Mutating a nanobody against a bacterial dehydratase

The target is 4a-hydroxytetrahydrobiopterin dehydratase from Ottowia, possibly a single domain of it.

Target sequence: MSTLPGWRTTTLNAAPAIEKHWRLPGFRQAMALAQAVADLAEQLNHHPDLLVSYGHCTVRWTTHDAGGVTALDLDAARHTDALAERLGATAHTA

Starting nanobody, numbered sequentially along the chain: EVQLVESGGGVVQPGGSLRLSCVASRIDFRDSYMAWYRQTPGNQRDWLATIDSDGITVYADSVKGRFTVSRDNAKNTVYLQMNSLRPEDTALYYCRDDINKYWGQGTLVTVSS

Modelled complex:
Amino acid sequence: MSTLPGWRTTTLNAAPAIEKHWRLPGFRQAMALAQAVADLAEQLNHHPDLLVSYGHCTVRWTTHDAGGVTALDLDAARHTDALAERLGATAHTA
Amino acid sequence: EVQLVESGGGVVQPGGSLRLSCVASRIDFRDSYMAWYRQTPGNQRDWLATIDSDGITVYADSVKGRFTVSRDNAKNTVYLQMNSLRPEDTALYYCRDDINKYWGQGTLVTVSS
């Protein structure tokens, strides 16, 4: 049974979500991960919050019309993990 | 046409435990994604926990470590085990089918001395 290692619940502006942080070698590589996640989001028709800074990419999934974290968010997180692994990103605990 | 029926609510003292059940019908429960929410008067429903078809769970911070969600596919049932209950856990508790976006009728939990 798979898990979602490194994904943590968070409440930003009272909206529950799951969130994970990755390290990459620099800004361009962090943007590449963000772009890959953006492409995933378009295919799922479900879109995350993305934060890119030098050497870091943060991805946050939530389902706004549910007011919470749904299984669509869990599925998106699994796919995000696969993309990050392919791009050489390392999970980072904030 | 999905039907979700919650049960197991009641009155309990602070520190106590309750186990809620949600029985689902007219869905393929093995592929279902289920969640628990609660609602106090005058407020929107608060998300508590989600369990997917593989049994992966995620919890809101306010209940992590005290509440456990589980599923029994043979009985088409999802459970919420609530331990170390507090007066602020007093609410109407709902289960939700995340795929079909249906809600149950709710079961009331009252935590008071």

Every structure and outcome here is a model's prediction about the interface, and none comes from an experiment.

The first round makes the mutation Asp52Ile in the nanobody's CDR2, where the aspartate forms a salt bridge with target Arg78. Predicted affinity decreases sharply, and the starting sequence remains the working design. The variant cannot be placed on the target with confidence, which suggests that the interface, as it stands, depends on that charge pair.

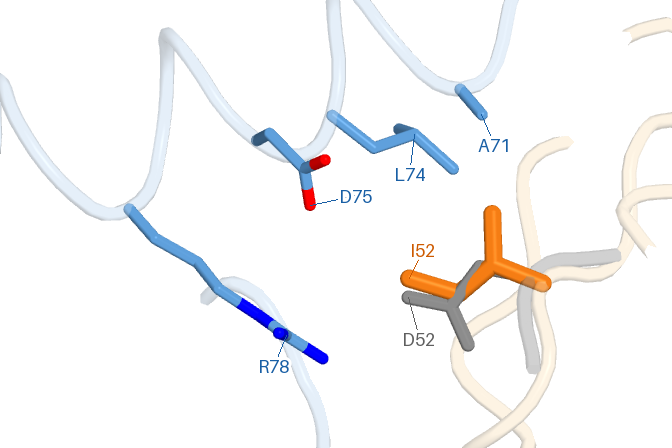
Asp52Ile near target Ala71, Leu74, Asp75 and Arg78, with the old side chain gray, the new one orange and target residues blue. These views use one predicted model apiece and draw its polar contacts as dashes; a bond that most other predictions lack is treated as absent in the text.

Round 2 tries Tyr33His + Tyr59Met. In CDR1, Tyr33 rests against target Ala71, while Tyr59 of CDR2 hydrogen-bonds through its backbone to target Thr9. The pair is predicted to bind better and becomes the working design. His33 keeps the Ala71 contact with a smaller ring, and Met59 only grazes Thr9. These contacts do not explain the gain, and neither mutation can be credited alone.

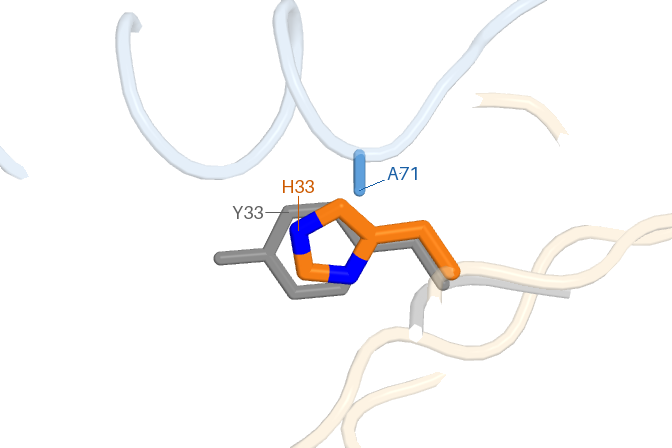
Tyr33His beside target Ala71.

Thr50Gly + Met59Ile follows in round 3. Thr50, in CDR2, hydrogen-bonds to the backbone of target Val69 and lies against Thr70, whereas Met59 hardly reaches Thr9. Predicted binding is reduced, and the pair is dropped. Ile59 makes a backbone hydrogen bond to Thr9, but Gly50 has no lasting contact, so the likelier cost is the loss of a side chain against this target loop.

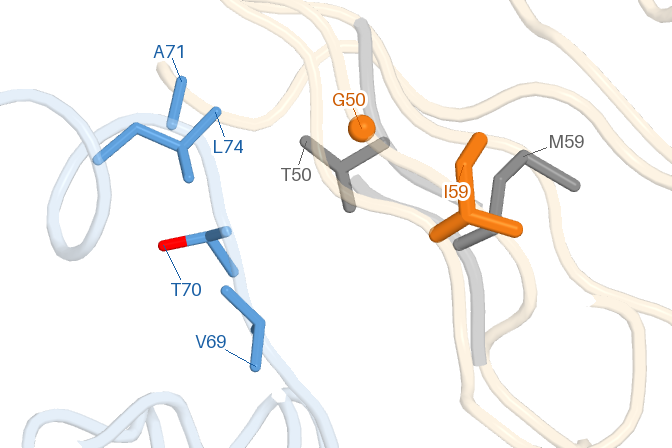
Thr50Gly + Met59Ile, with target Val69, Thr70, Ala71 and Leu74.

In round 4, Asp52Tyr + Lys101Tyr replaces the salt-bridge partners of target Arg78 and Asp65, the lysine belonging to CDR3. The variant is predicted to bind much worse and is discarded. No reliable binding mode emerges. Lost charge pairing or the bulk of the rings could be responsible.

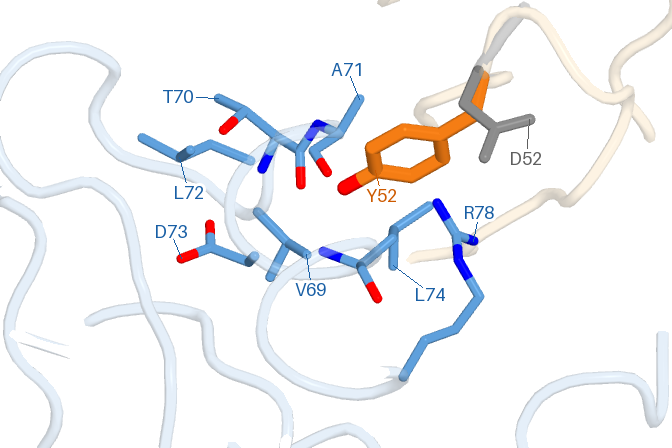
Asp52Tyr laid onto the earlier design's pose, near target Ala71, Leu74 and Arg78.

Round 5 combines Asp52Leu + Ile56Arg. Asp52 still pairs with target Arg78, and Ile56 of CDR2 now leans on target Thr3, having begun against Ser2. The combination is predicted to be very harmful and is not kept. Its position on the target is uncertain. Removing an acid while adding an arginine may bring unbalanced positive charge close to Arg78.

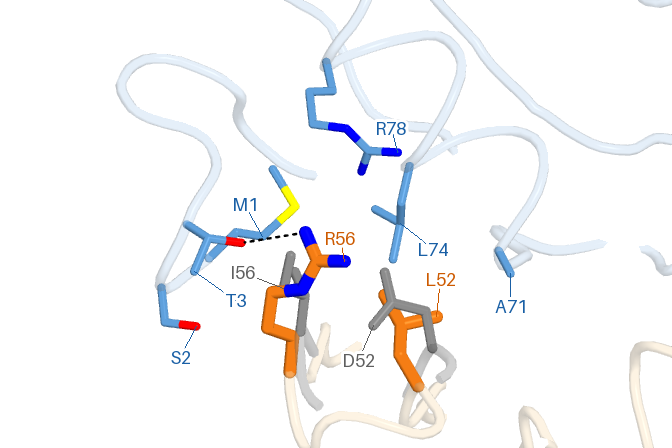
Asp52Leu + Ile56Arg, with target Ser2, Thr3, Leu74 and Arg78.

The mutations of round 6 are Ile56Ala + Val58Ile, at CDR2 positions that touch target Thr3 and target Val69 and Leu74, respectively. Predicted binding is essentially unchanged, so the working design stands. Ala56 merely brushes Ser2, Leu74 and Arg78, while Ile58 sits against Thr9 and Leu74. Either both changes matter little or they offset each other.

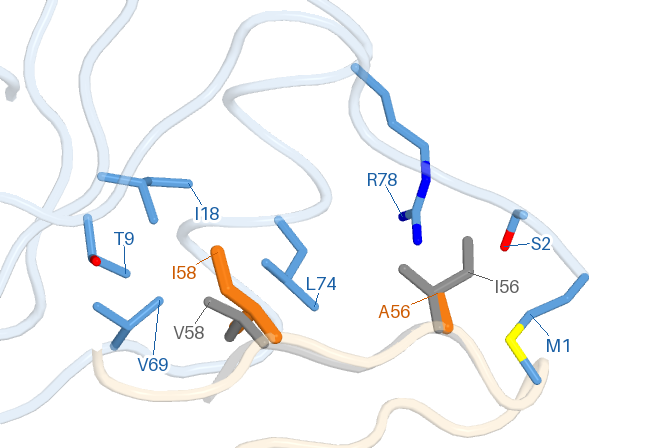
Ile56Ala + Val58Ile among target Ser2, Thr9, Val69, Leu74 and Arg78.

Round 7 tests Thr50Ile + Ile56Leu, altering the threonine that contacts target Val69 and Thr70 and the isoleucine beside target Thr3. Predicted affinity increases, and both mutations are carried forward. Ile50 trades the hydrogen bond for packing across Val69, Thr70, Ala71 and Leu74, and Leu56 reaches Leu4 and Leu74. The nanobody's Asp52 also meets Leu74, and its Asp98 gains a hydrogen bond to the Ala71 backbone. Broader nonpolar contact plausibly outweighs what is lost, including the links from nanobody Val58 to Leu74, Arg96 to Ala66 and Lys101 to Asp65.

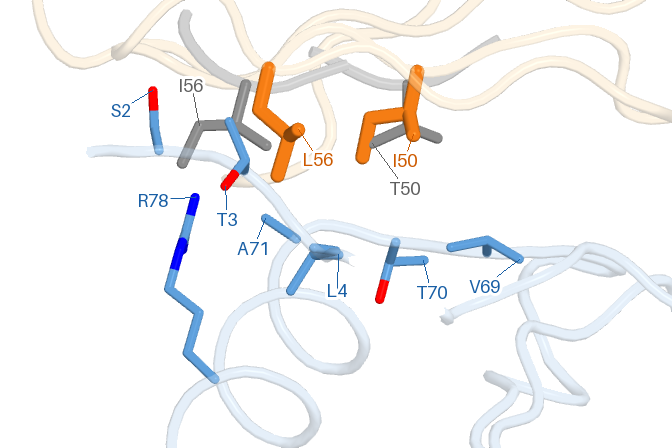
Thr50Ile + Ile56Leu, with target Thr3, Leu4, Val69, Thr70 and Ala71.

Round 8 applies Ile50Tyr + Leu56Gly to the same positions, which between them cover target Leu4, Val69 to Ala71, and Leu74. This is predicted to weaken binding greatly, and Ile50 and Leu56 stay. The model finds no convincing arrangement for the complex. Tyrosine may be too large for the space against the loop, while glycine gives up side-chain packing and may loosen CDR2.

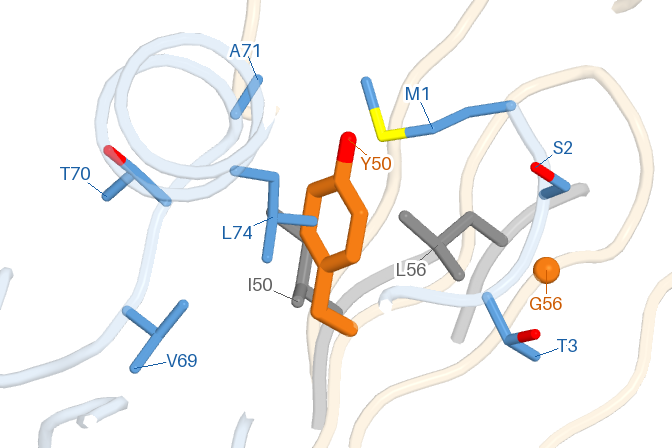
Ile50Tyr + Leu56Gly near target Ser2, Thr3, Val69, Thr70, Ala71 and Leu74.

Asp54Leu + Asp98Tyr makes up round 9. Asp54 in CDR2 has no persistent target contact, whereas Asp98 in CDR3 lies against target Thr70 and hydrogen-bonds to the Ala71 backbone. Predicted binding is greatly reduced, and the variant is set aside. With no dependable structure to inspect, Asp98 is the stronger suspect because it had contacts to lose.

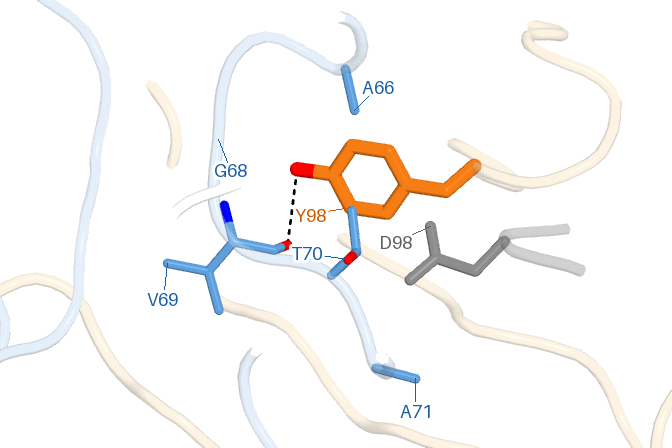
Asp98Tyr beside target Ala66, Gly68, Val69, Thr70 and Ala71.

Round 10 makes Asp98Glu alone, at the same contact with target Thr70 and Ala71. The variant is predicted to bind far worse, so the aspartate is retained. The complex cannot be modelled confidently even though the charge is preserved. Reach probably matters, since an extra methylene could push the carboxylate out of register with the Ala71 backbone.

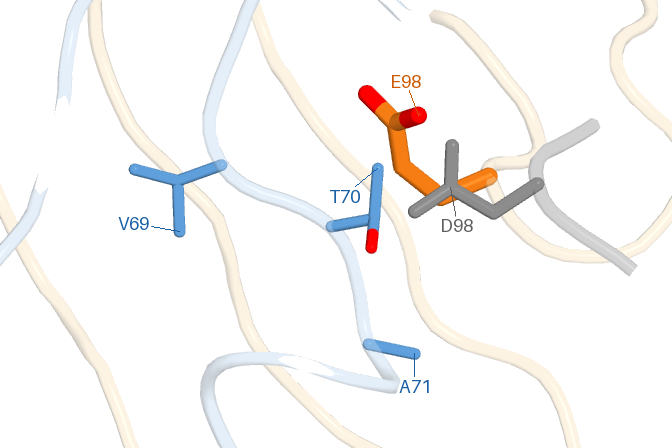
Asp98Glu with target Val69, Thr70 and Ala71.

In round 11, Val58Met replaces a valine now only in glancing contact with target Thr9, Ile18 and Leu74. The mutation is predicted to be harmless but brings no clear gain and is not adopted. Met58 fits against Leu4, Thr9 and Ile18, and the nanobody's Trp47 picks up Thr9. Asp98 loses its hydrogen bond to Ala71, which may cancel the added packing and suggests that this bond is not all the aspartate offers.

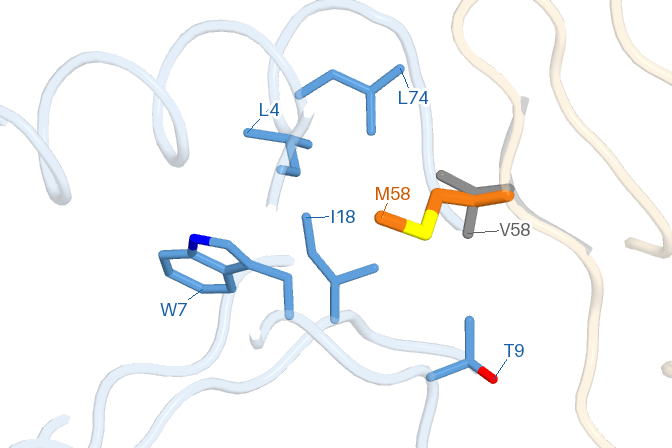
Val58Met among target Leu4, Trp7, Thr9, Ile18 and Leu74.

Round 12 returns to Asp52Ile, with the aspartate now touching target Leu74 as well as pairing with Arg78. Predicted binding is greatly improved, and the variant becomes the working design. Ile52 settles on Ala71, the nanobody's Asp54 hydrogen-bonds to the side chain and backbone of target Ser2, and Val58 regains Leu74, although Ile50 lets go of Val69 and Leu74. The same mutation was predicted to be very harmful in round 1, so its value depends on the mutations adopted since. Perhaps Ile50 and Leu56 supply enough nonpolar anchoring for CDR2 to shift once the salt bridge is gone. His33 and Met59 could contribute, but they were already present when Leu52 and Tyr52 fared badly.

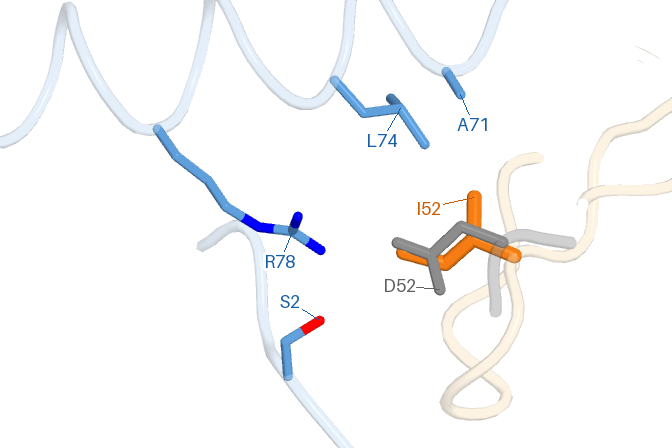
Asp52Ile with target Ser2, Ala71, Leu74 and Arg78.

Leu56Asn, in round 13, changes the residue lying against target Leu4. Predicted affinity decreases, and the leucine is kept. Asn56 hydrogen-bonds to target Ser2 and Val58 reaches Met1, but the nanobody's Asp54 loses its hold on both. The asparagine seems to displace an existing partner of Ser2 while giving up the Leu4 contact.

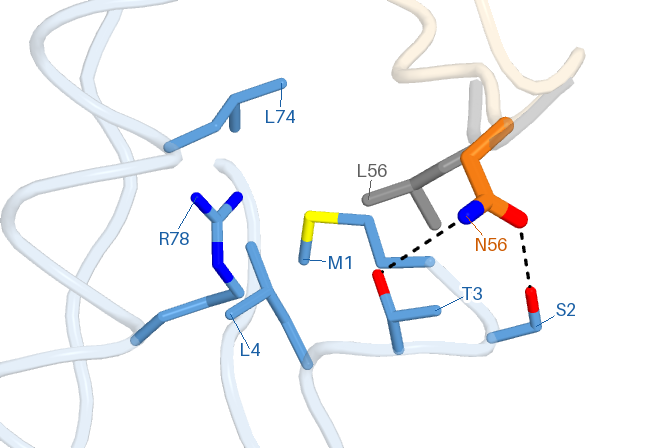
Leu56Asn near target Met1, Ser2, Thr3 and Leu4.

Round 14 introduces His33Tyr + Asp98Leu. His33 touches target Ala71, and Asp98 contacts Thr70 and the Ala71 backbone. The pair is predicted to weaken binding severely and is left behind. No trustworthy complex results. Leucine is close to aspartate in size but cannot hydrogen-bond through its side chain, a possible cause, though the restored tyrosine may also be at fault.

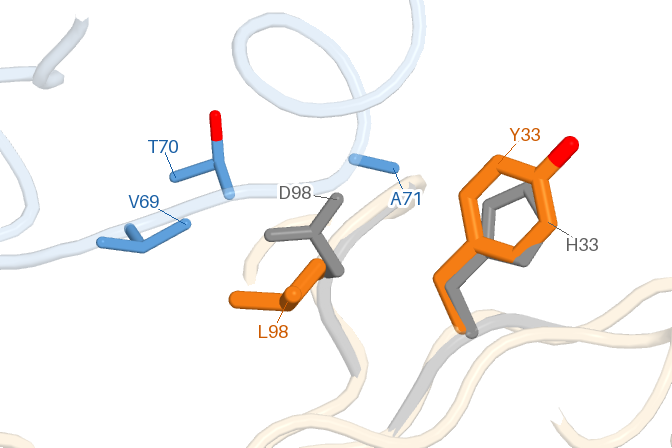
His33Tyr + Asp98Leu laid onto the earlier design's pose, with target Val69, Thr70 and Ala71.

In round 15, Ile50Thr + Val58Leu alters the residues resting on target Thr70 and Ala71 and on target Leu74, respectively. Predicted affinity decreases steeply, and neither mutation is kept. Thr50 recovers its hydrogen bond to Val69, Leu58 spreads over Thr9, Ile18, Val69 and Leu74, and Leu56 gains Leu74 and Arg78. Despite these additions, Asp54 detaches from target Met1 and Ser2. The result fits the idea that Ile52 needs Ile50 beside it, although the effect of Leu58 cannot be separated.

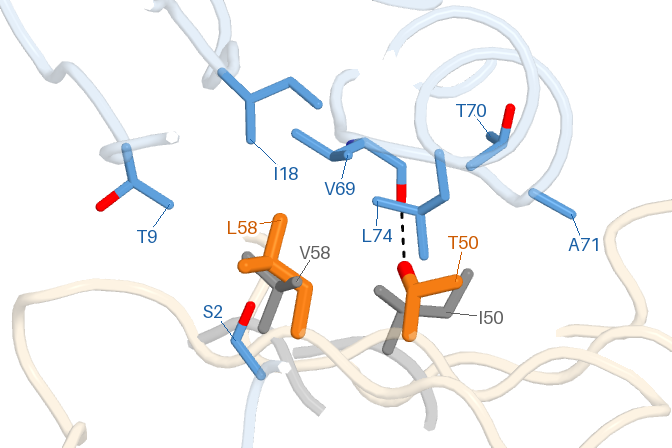
Ile50Thr + Val58Leu among target Thr9, Ile18, Val69, Thr70, Ala71 and Leu74.

Round 16 examines Met59Asn, where the methionine's backbone now hydrogen-bonds to target Thr9. Predicted binding is about the same, and Met59 stays. Asn59 makes the same bond, and the nanobody's Trp47 adds a contact with Thr9. An interaction made through the main chain is probably fairly indifferent to the side chain.

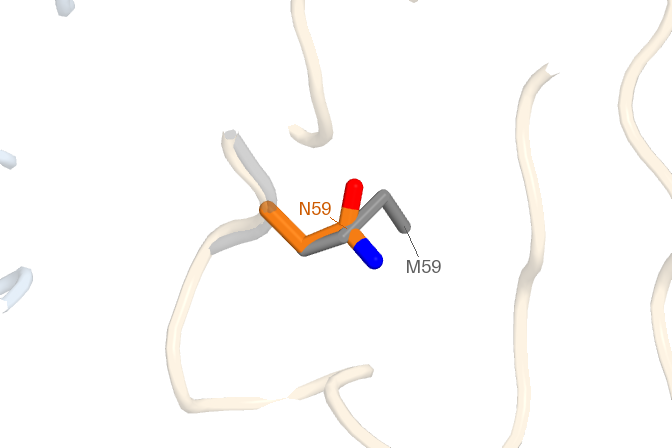
Met59Asn, with no target residue close enough to be drawn.

Round 17 pairs Ile50Leu + Gly55Leu. Ile50 lies against target Thr70 and Ala71, and Gly55 in CDR2 scarcely meets target Met1. The variant is predicted to bind far worse and is not adopted. Its placement is unreliable, leaving the cause open. Leucine's different branching may fit poorly at position 50, or the CDR2 turn may need the backbone freedom of glycine.

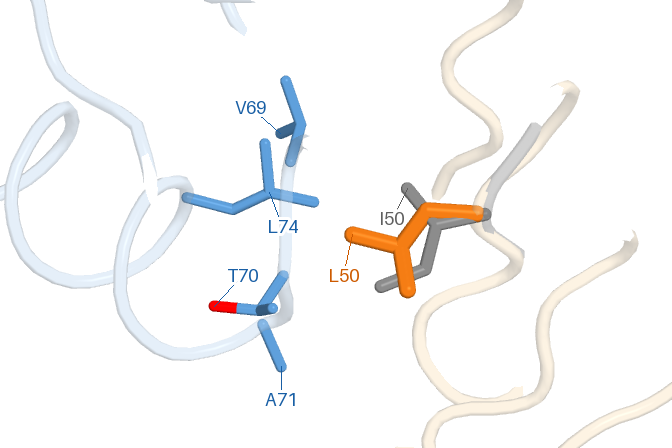
Ile50Leu laid onto the earlier design's pose, beside target Val69, Thr70, Ala71 and Leu74.

The best design overall is the one from round 12, carrying Tyr33His + Thr50Ile + Asp52Ile + Ile56Leu + Tyr59Met. It is predicted to bind far better than the starting nanobody, and its interface is modelled with confidence.

Final sequence: EVQLVESGGGVVQPGGSLRLSCVASRIDFRDSHMAWYRQTPGNQRDWLAIIISDGLTVMADSVKGRFTVSRDNAKNTVYLQMNSLRPEDTALYYCRDDINKYWGQGTLVTVSS

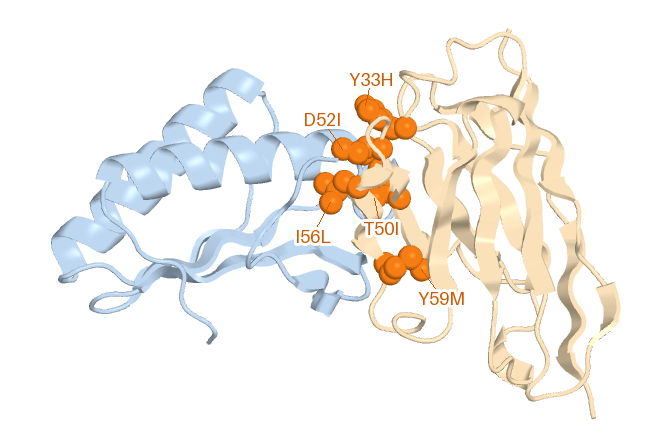
The whole final complex, with the target pale blue, the nanobody pale orange and side chains that differ from the start as orange spheres.

For this target, the predictions favor compact, largely nonpolar side chains around Thr70, Ala71 and Leu74, supplied by the nanobody's Ile50, Ile52 and Val58 together with His33. Isoleucine at 52 is favored only with the earlier mutations in place; in the starting context, the aspartate that pairs with target Arg78 is preferred. At the target's N-terminus, they favor Leu56 against Leu4 and Asp54 bonded to Ser2. At position 98 they favor a short acidic side chain, as every variant that replaced the aspartate is predicted to bind far worse.

The nanobody's framework also carries contacts, though none was tested by mutation. Trp47 covers target Pro16, Gly68 and Val69, Tyr37 bonds to the Ala66 backbone, and Asp61 and Lys64 bond to Thr9. Position 59 appears tolerant, and position 58 can accept a somewhat larger nonpolar residue without a predicted gain. The predictions argue against glutamate at 98 and asparagine at 56 and, less certainly because they were tested in pairs, against replacing Ile50, Asp54 or Gly55. Added contacts seem to offer little when they disturb the hold on target Ser2 or Ala71.